A phenylalanine at the end of a helix is the landmark of this site on NuoE, a subunit of NADH-quinone oxidoreductase from the Terrabacteria group. A tyrosine follows it, and a neighboring helix offers two arginines and more hydrophobic side chains. The binder is a helical miniprotein of 67 residues. All structures and binding changes here come from a computational model, and none has been measured.

Target: MENEQRIKEIIIKYPAERRFSLAVMQDIQRAFNYIPKEAMIELSEYLNVPFSQLYSMATFYKALSLNPKGKYVIKVCDGTACHIRSSMVILSELQKLLGIEAGEITADGLFSVETVNCLGACALAPVMVVNGEYHGKLTPQDLSYILDGYRENSEVPKDDLNLNREGEANV

Starting binder: SDDDDVIIEFMEDFVEAFEAGEIDNHEDIEEELEAFYPRMAGKDPEKAARFRRLMERFEEVARRRQQ

Co-folded model of the target and the binder:
Amino acid sequence: MENEQRIKEIIIKYPAERRFSLAVMQDIQRAFNYIPKEAMIELSEYLNVPFSQLYSMATFYKALSLNPKGKYVIKVCDGTACHIRSSMVILSELQKLLGIEAGEITADGLFSVETVNCLGACALAPVMVVNGEYHGKLTPQDLSYILDGYRENSEVPKDDLNLNREGEANV
Amino acid sequence: SDDDDVIIEFMEDFVEAFEAGEIDNHEDIEEELEAFYPRMAGKDPEKAARFRRLMERFEEVARRRQQ
């Protein structure tokens, strides 16, 4: 895969020594906007550092992430306190609508989906939180409308500014 | 050791490599160093003190490199 080659190129810039672990992870983060699991595996083998230790680093440091983050980060509860069955239906529909799995980012960079143990909003379940905005009492039918709302707020194509909008109308 | 010890060891490794001129300074790591100390201060004073000394080393090297 092309990503595998890019990952290897980043890693081999550094000597195969444990002391470069964080520096390599930062370079991977910068290149991919997260740390792919395959990069963690390759780095563990290259540096001779246990995978579990690199995982601890990636989950501890705010600047590092094992999951890419979109412009809009969608959080869905997967804990028992948040009606797990209802939350899984919402998660499944999000994944279908966005064409990604939890932990991934959409190709246009707008959305990423994460699961969390508790959102602290069980009374609103089924609930998702998008960049801190709560959407409660959800049905699967609500999701596309909500997502389209975020797409519209984030996109003001230059062609849609006053000059192009006028041309499209053509009266 | 626990996960805190592992994290501190990686930070020490980073600072050592930085002191040796083997890596570039990253603002993201500086922010993590500053955030980590308060998180430890209420849990383990020995680890907090170890980490504070690490922050001092990092800041000293960063200052020298700006000269």

The starting design is the running best until a trial beats it. In the first trial, E9Q replaces the binder's Glu9, which forms a salt bridge with target Arg18 from the first helix. If we introduce it, does predicted binding go down? No, it holds steady. Gln9 only grazes the arginine, so this bridge appears dispensable.

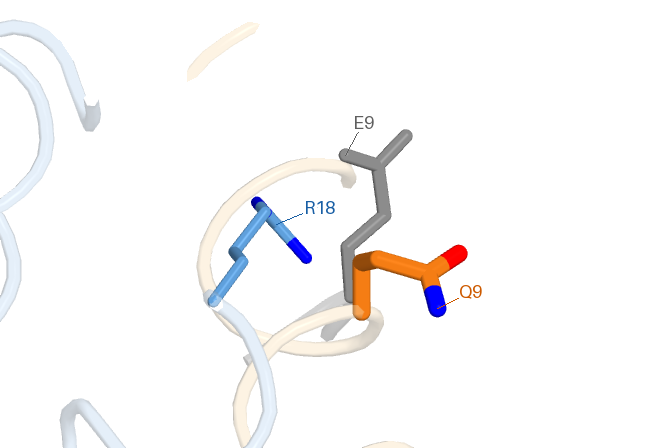
E9Q beside target Arg18, with the old side chain gray, the new one orange and target residues blue. The close-ups each come from a single predicted structure, whose polar contacts are dashed; a bond that most other predictions lack is treated as absent in the text.

R39Q shortens the binder's Arg39, which rests against target Phe60 from the second helix. Is the prediction a gain, a loss or no change? No change. Gln39 has no lasting contact, suggesting that the arginine contributes little.

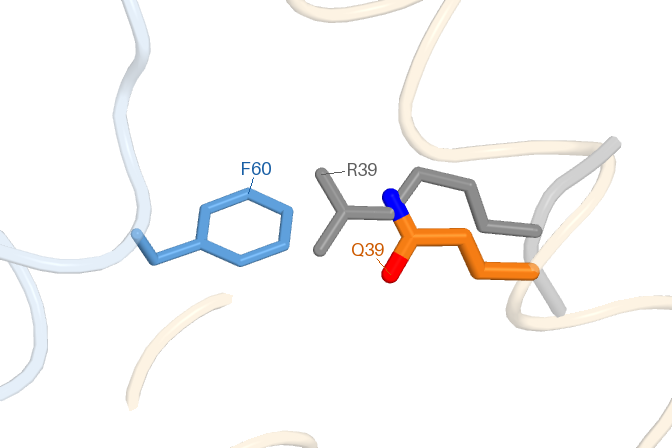
R39Q beside target Phe60.

D13Y replaces the binder's Asp13, a first-helix residue that pairs with target Arg18 and lies against Arg19. Does this compromise modelled binding? Yes, severely. The model cannot place the variant reliably. A small acid probably suits these two arginines much better than a bulky, neutral ring.

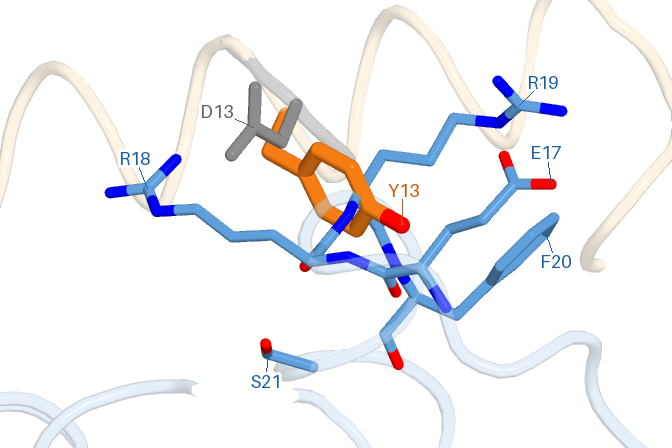
D13Y laid onto the earlier design's pose, near target Arg18, Arg19 and Phe20.

E31D trims the binder's Glu31, which sits in the second helix without a steady target contact. Is the variant predicted to bind worse than the running best? No, they are comparable. Asp31 keeps the charge and likewise stays clear of the target.

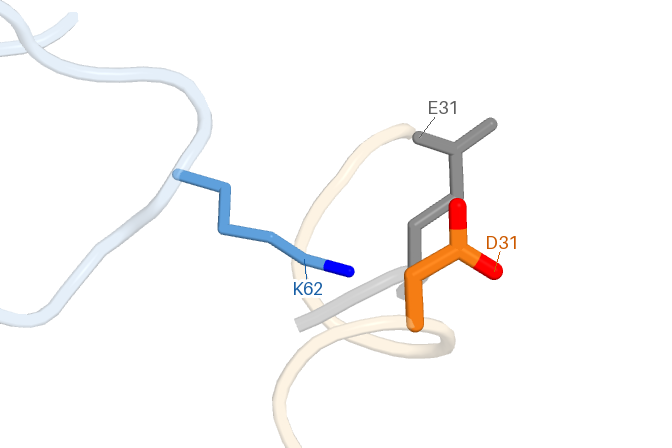
E31D near target Lys62.

I7V shrinks the binder's Ile7, which touches target Phe60 and Tyr61 and makes a backbone hydrogen bond with the latter. Is predicted binding tighter, looser or the same? The same. Val7 loses the hydrogen bond but meets both rings and target Ser56, so a smaller hydrophobic group seems sufficient.

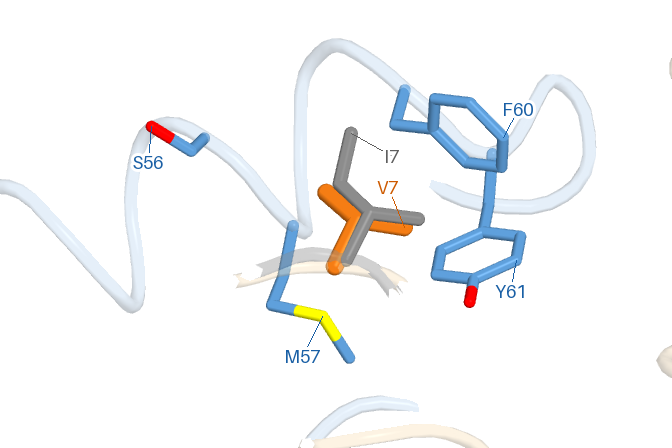
I7V among target Ser56, Met57, Phe60 and Tyr61.

E22T changes the binder's Glu22, a loop residue that forms a salt bridge with target Arg19 and leans on Phe20. Does computed binding go down? Yes, it drops, and the pose becomes uncertain. Threonine probably lacks the reach and charge to hold Arg19.

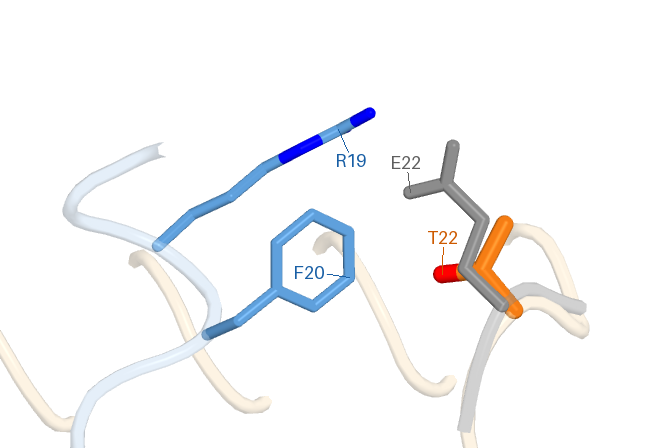
E22T beside target Arg19 and Phe20.

I7Y puts a ring in place of the binder's Ile7, next to target Phe60 and Tyr61. Should we expect a gain, a loss or no change? No change. Tyr7 lies against target Ser56 and Phe60 and keeps the backbone hydrogen bond with Tyr61. The position appears to accept a range of sizes.

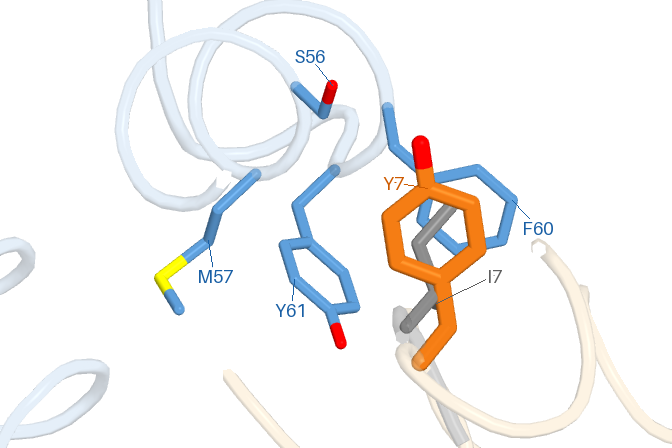
I7Y among target Ser56, Met57, Phe60 and Tyr61.

F10H/F14D replaces two rings on the binder's first helix. Phe10 touches target Arg18, Ser21, Val49, Gln53 and Met57, while Phe14 touches Leu22 and Ala23. Does the pair compromise predicted binding? Yes, badly, and no dependable pose emerges. Polar groups probably fit this largely hydrophobic surface poorly, though the two effects cannot be separated.

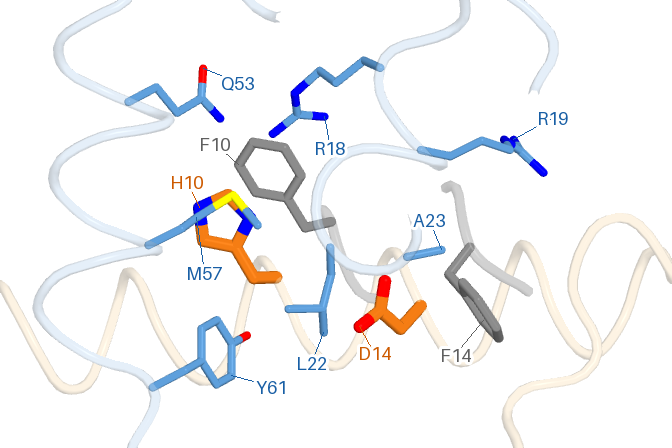
F10H/F14D near target Arg18, Leu22, Ala23, Gln53 and Met57.

V6H enlarges the binder's Val6, which meets target Gln53 near the start of the first helix. Is modelled binding worse than in the running best? No, it is comparable. His6 meets the same glutamine, a polar neighbor that apparently accepts either side chain.

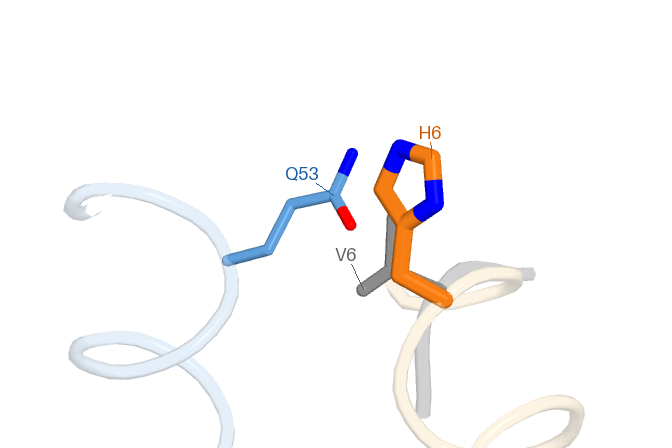
V6H beside target Gln53.

F51T replaces Phe51 in the binder's third helix, which has no steady contact with the target. Is computed binding tighter, looser or the same? Tighter, and F51T is carried forward in the running best. Thr51 makes no contact either, so the interface does not explain the gain; the binder's own packing may have shifted.

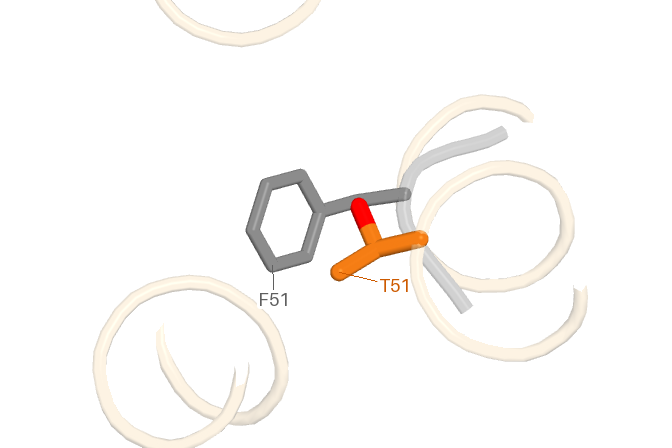
F51T, with no target residue close enough to be drawn.

D3P/N25E changes the binder's Asp3, which brushes target Ser56, and its loop residue Asn25, which in the running best hydrogen bonds to target Asp27 and Arg30. Does predicted binding go down? Yes, it drops. Neither new residue holds a contact. Losing the asparagine's bonds could be responsible, but so could proline's constraint on the first helix.

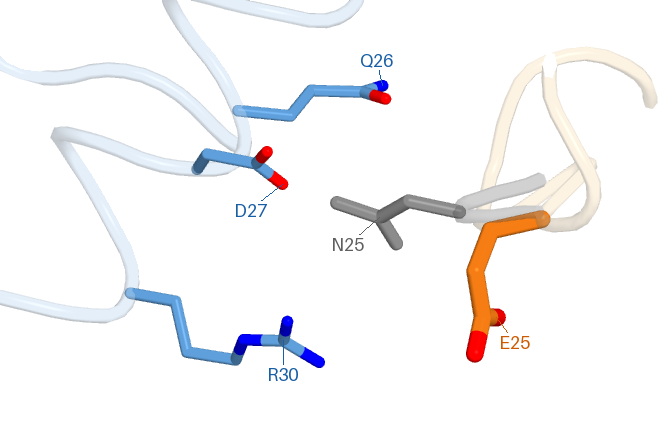
N25E near target Gln26, Asp27 and Arg30.

F14E puts an acid in place of the binder's Phe14, which covers target Leu22 and Ala23. Does the model give a gain, a loss or no change? A loss. Glu14 touches only Leu22, and the binder's Ile7 loses hold of target Tyr61. The broad ring probably covers this patch better.

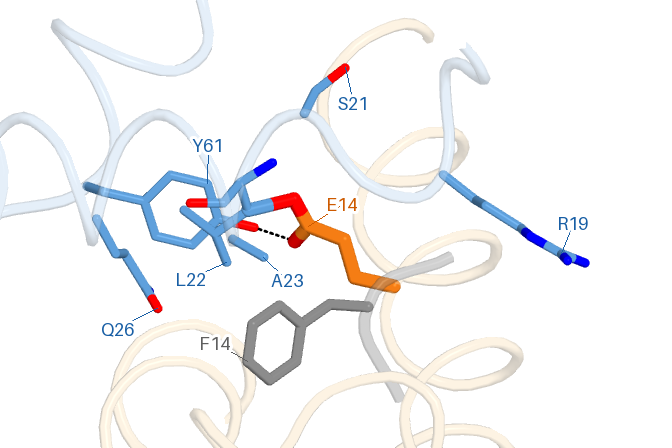
F14E near target Leu22, Ala23, Gln26 and Tyr61.

D3K/M11Q alters two residues of the binder's first helix: Asp3, just within reach of target Ser56, and Met11, which lies against Tyr61. Is predicted binding compromised? Yes, it is. Lys3 touches target Ser56 and hydrogen bonds to Thr59, and Gln11 hydrogen bonds to Tyr61, but the binder's Ile7 loses its Tyr61 contacts. The new bonds may not repay the lost hydrophobic contact, and neither edit can be singled out.

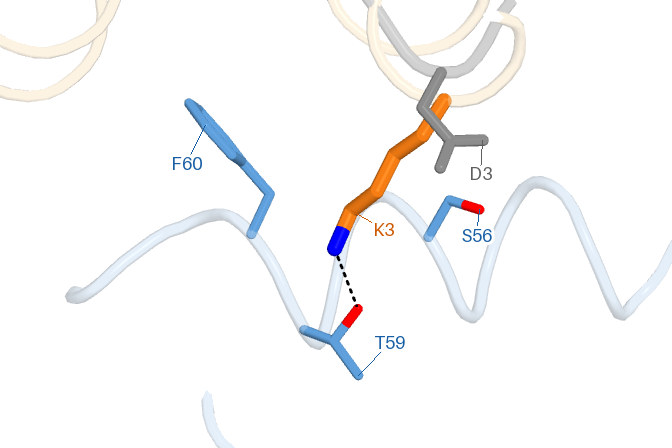
D3K beside target Ser56, Thr59 and Phe60.

M11L/N25E replaces the binder's Met11, against target Tyr61, and its Asn25, bonded to target Asp27 and Arg30. Is this variant expected to bind worse than the running best? Yes, worse. Leu11 still meets the tyrosine, while Glu25 makes no steady contact. Both pairs containing N25E lose ground, which casts suspicion on it, perhaps because it brings an acid near target Asp27, but it has not been tested alone.

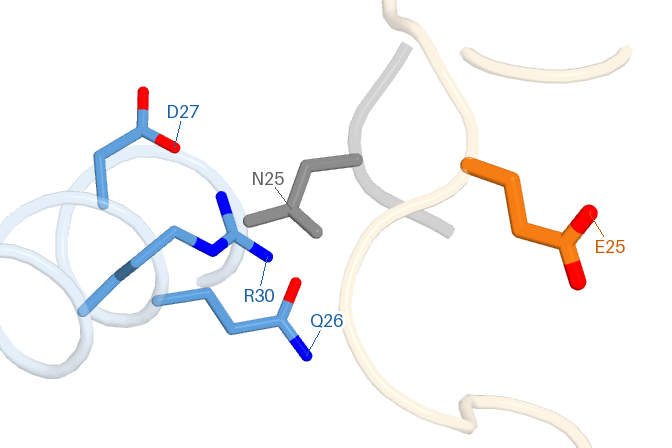
N25E, here paired with M11L, near target Gln26, Asp27 and Arg30.

F14L swaps the binder's Phe14, over target Leu22 and Ala23, for a smaller hydrophobic residue. Is modelled binding tighter, looser or the same? Much looser, with no trustworthy pose. Since leucine fares poorly as well as glutamate, the position seems to need the ring's size and shape, beyond hydrophobicity alone.

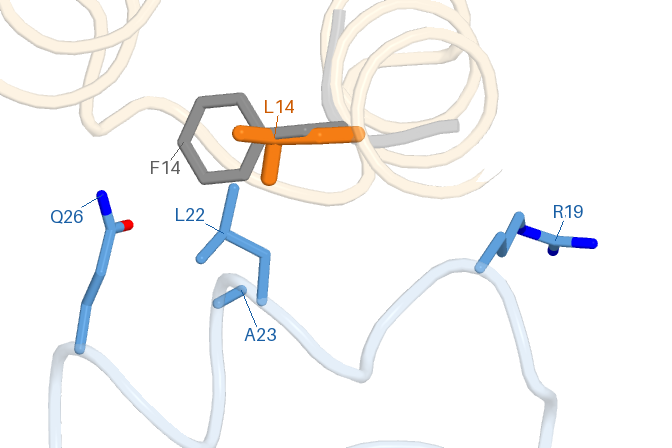
F14L near target Arg19, Leu22, Ala23 and Gln26.

F10M replaces the binder's Phe10, now in contact with target Arg18, Ser21, Gln53 and Met57. Does predicted binding go down? No, it rises sharply, and F10M joins F51T in the running best. Met10 gives up Arg18, keeps the other three and reaches target Leu54. The binder's Ile7 trades target Tyr61 for Met57, and its Met11 gains Phe60. A flexible hydrophobic chain probably settles between the target's helices more easily than a rigid ring.

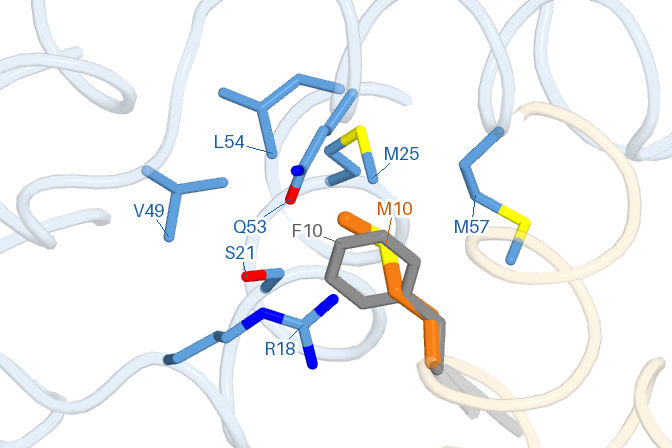
F10M among target Arg18, Ser21, Gln53, Leu54 and Met57.

H26D/E32L changes the binder's second helix. His26 has no steady contact, while Glu32 touches target Tyr61 and Lys62 and hydrogen bonds to the backbone of Lys62 and Ala63. Is the prediction a gain, a loss or no change? A gain, and both edits are carried forward. Asp26 stays off the target, whereas Leu32 nestles among target Leu22, Met57, Phe60 and Tyr61. Filling that hydrophobic cluster is a plausible cause, though neither edit is isolated. The binder's Glu9 also loses its salt bridge to target Arg18.

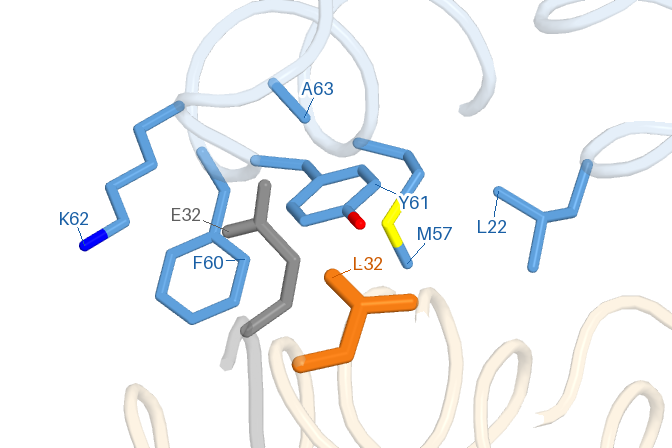
E32L among target Leu22, Met57, Phe60, Tyr61, Lys62 and Ala63.

E9K/R39I changes the binder's Glu9, now only skimming target Arg18, and its Arg39, which rests on target Phe60. Does this compromise computed binding? Yes, heavily. Ile39 still meets Phe60, but Lys9 brings a positive charge close to Arg18, and the binder's Met10 and Phe14 lose contacts. Repulsion would explain why neutral glutamine was tolerated at position 9, although R39I may share the blame.

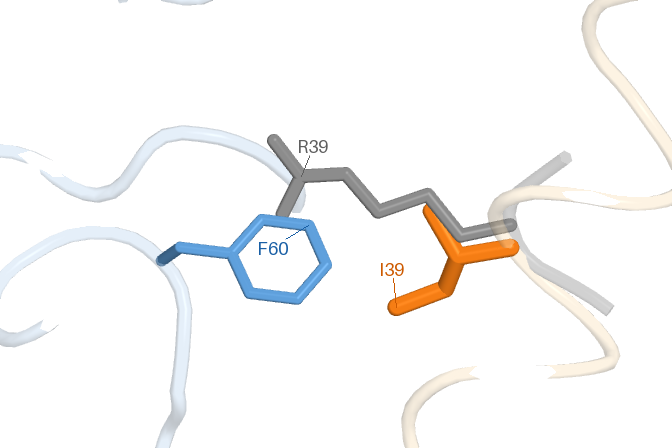
R39I beside target Phe60, with the old binder laid onto the new pose.

The best design overall carries F10M/H26D/E32L/F51T. It is predicted to bind far better than the start, and the model is confident of its interface.

Final binder: SDDDDVIIEMMEDFVEAFEAGEIDNDEDIEELLEAFYPRMAGKDPEKAARTRRLMERFEEVARRRQQ

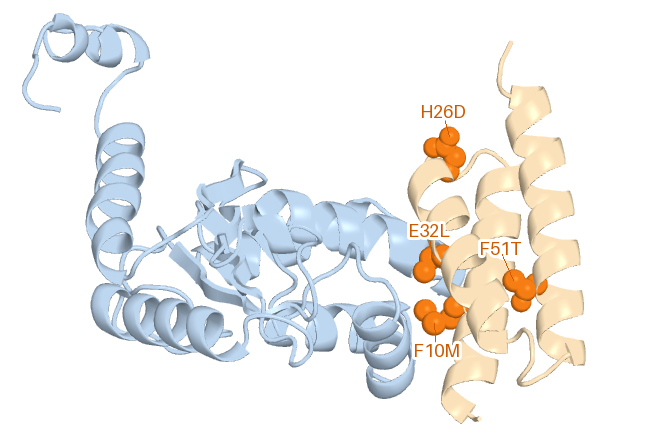
The final complex, with the target pale blue, the binder pale orange and the side chains that differ from the start as orange spheres.

The predictions favor a binder that covers target Leu22, Met57, Phe60 and Tyr61 with well-fitted hydrophobic side chains: flexible methionine at binder position 10, phenylalanine at 14 and probably leucine at 32. Beside that core, they favor acids at binder positions 13 and 22, paired with target Arg18 and Arg19. Asparagine at 25 and methionine at 11 are prudent to keep, on the weaker evidence of paired edits. Threonine is preferred to phenylalanine at 51, for reasons the contacts leave open.

Binder positions 6, 7, 9, 31 and 39 tolerate the single edits tried on the starting design. The changes to avoid, by these predictions, are giving up the ring at 14, removing either anchoring acid and, probably, placing a positive charge next to target Arg18.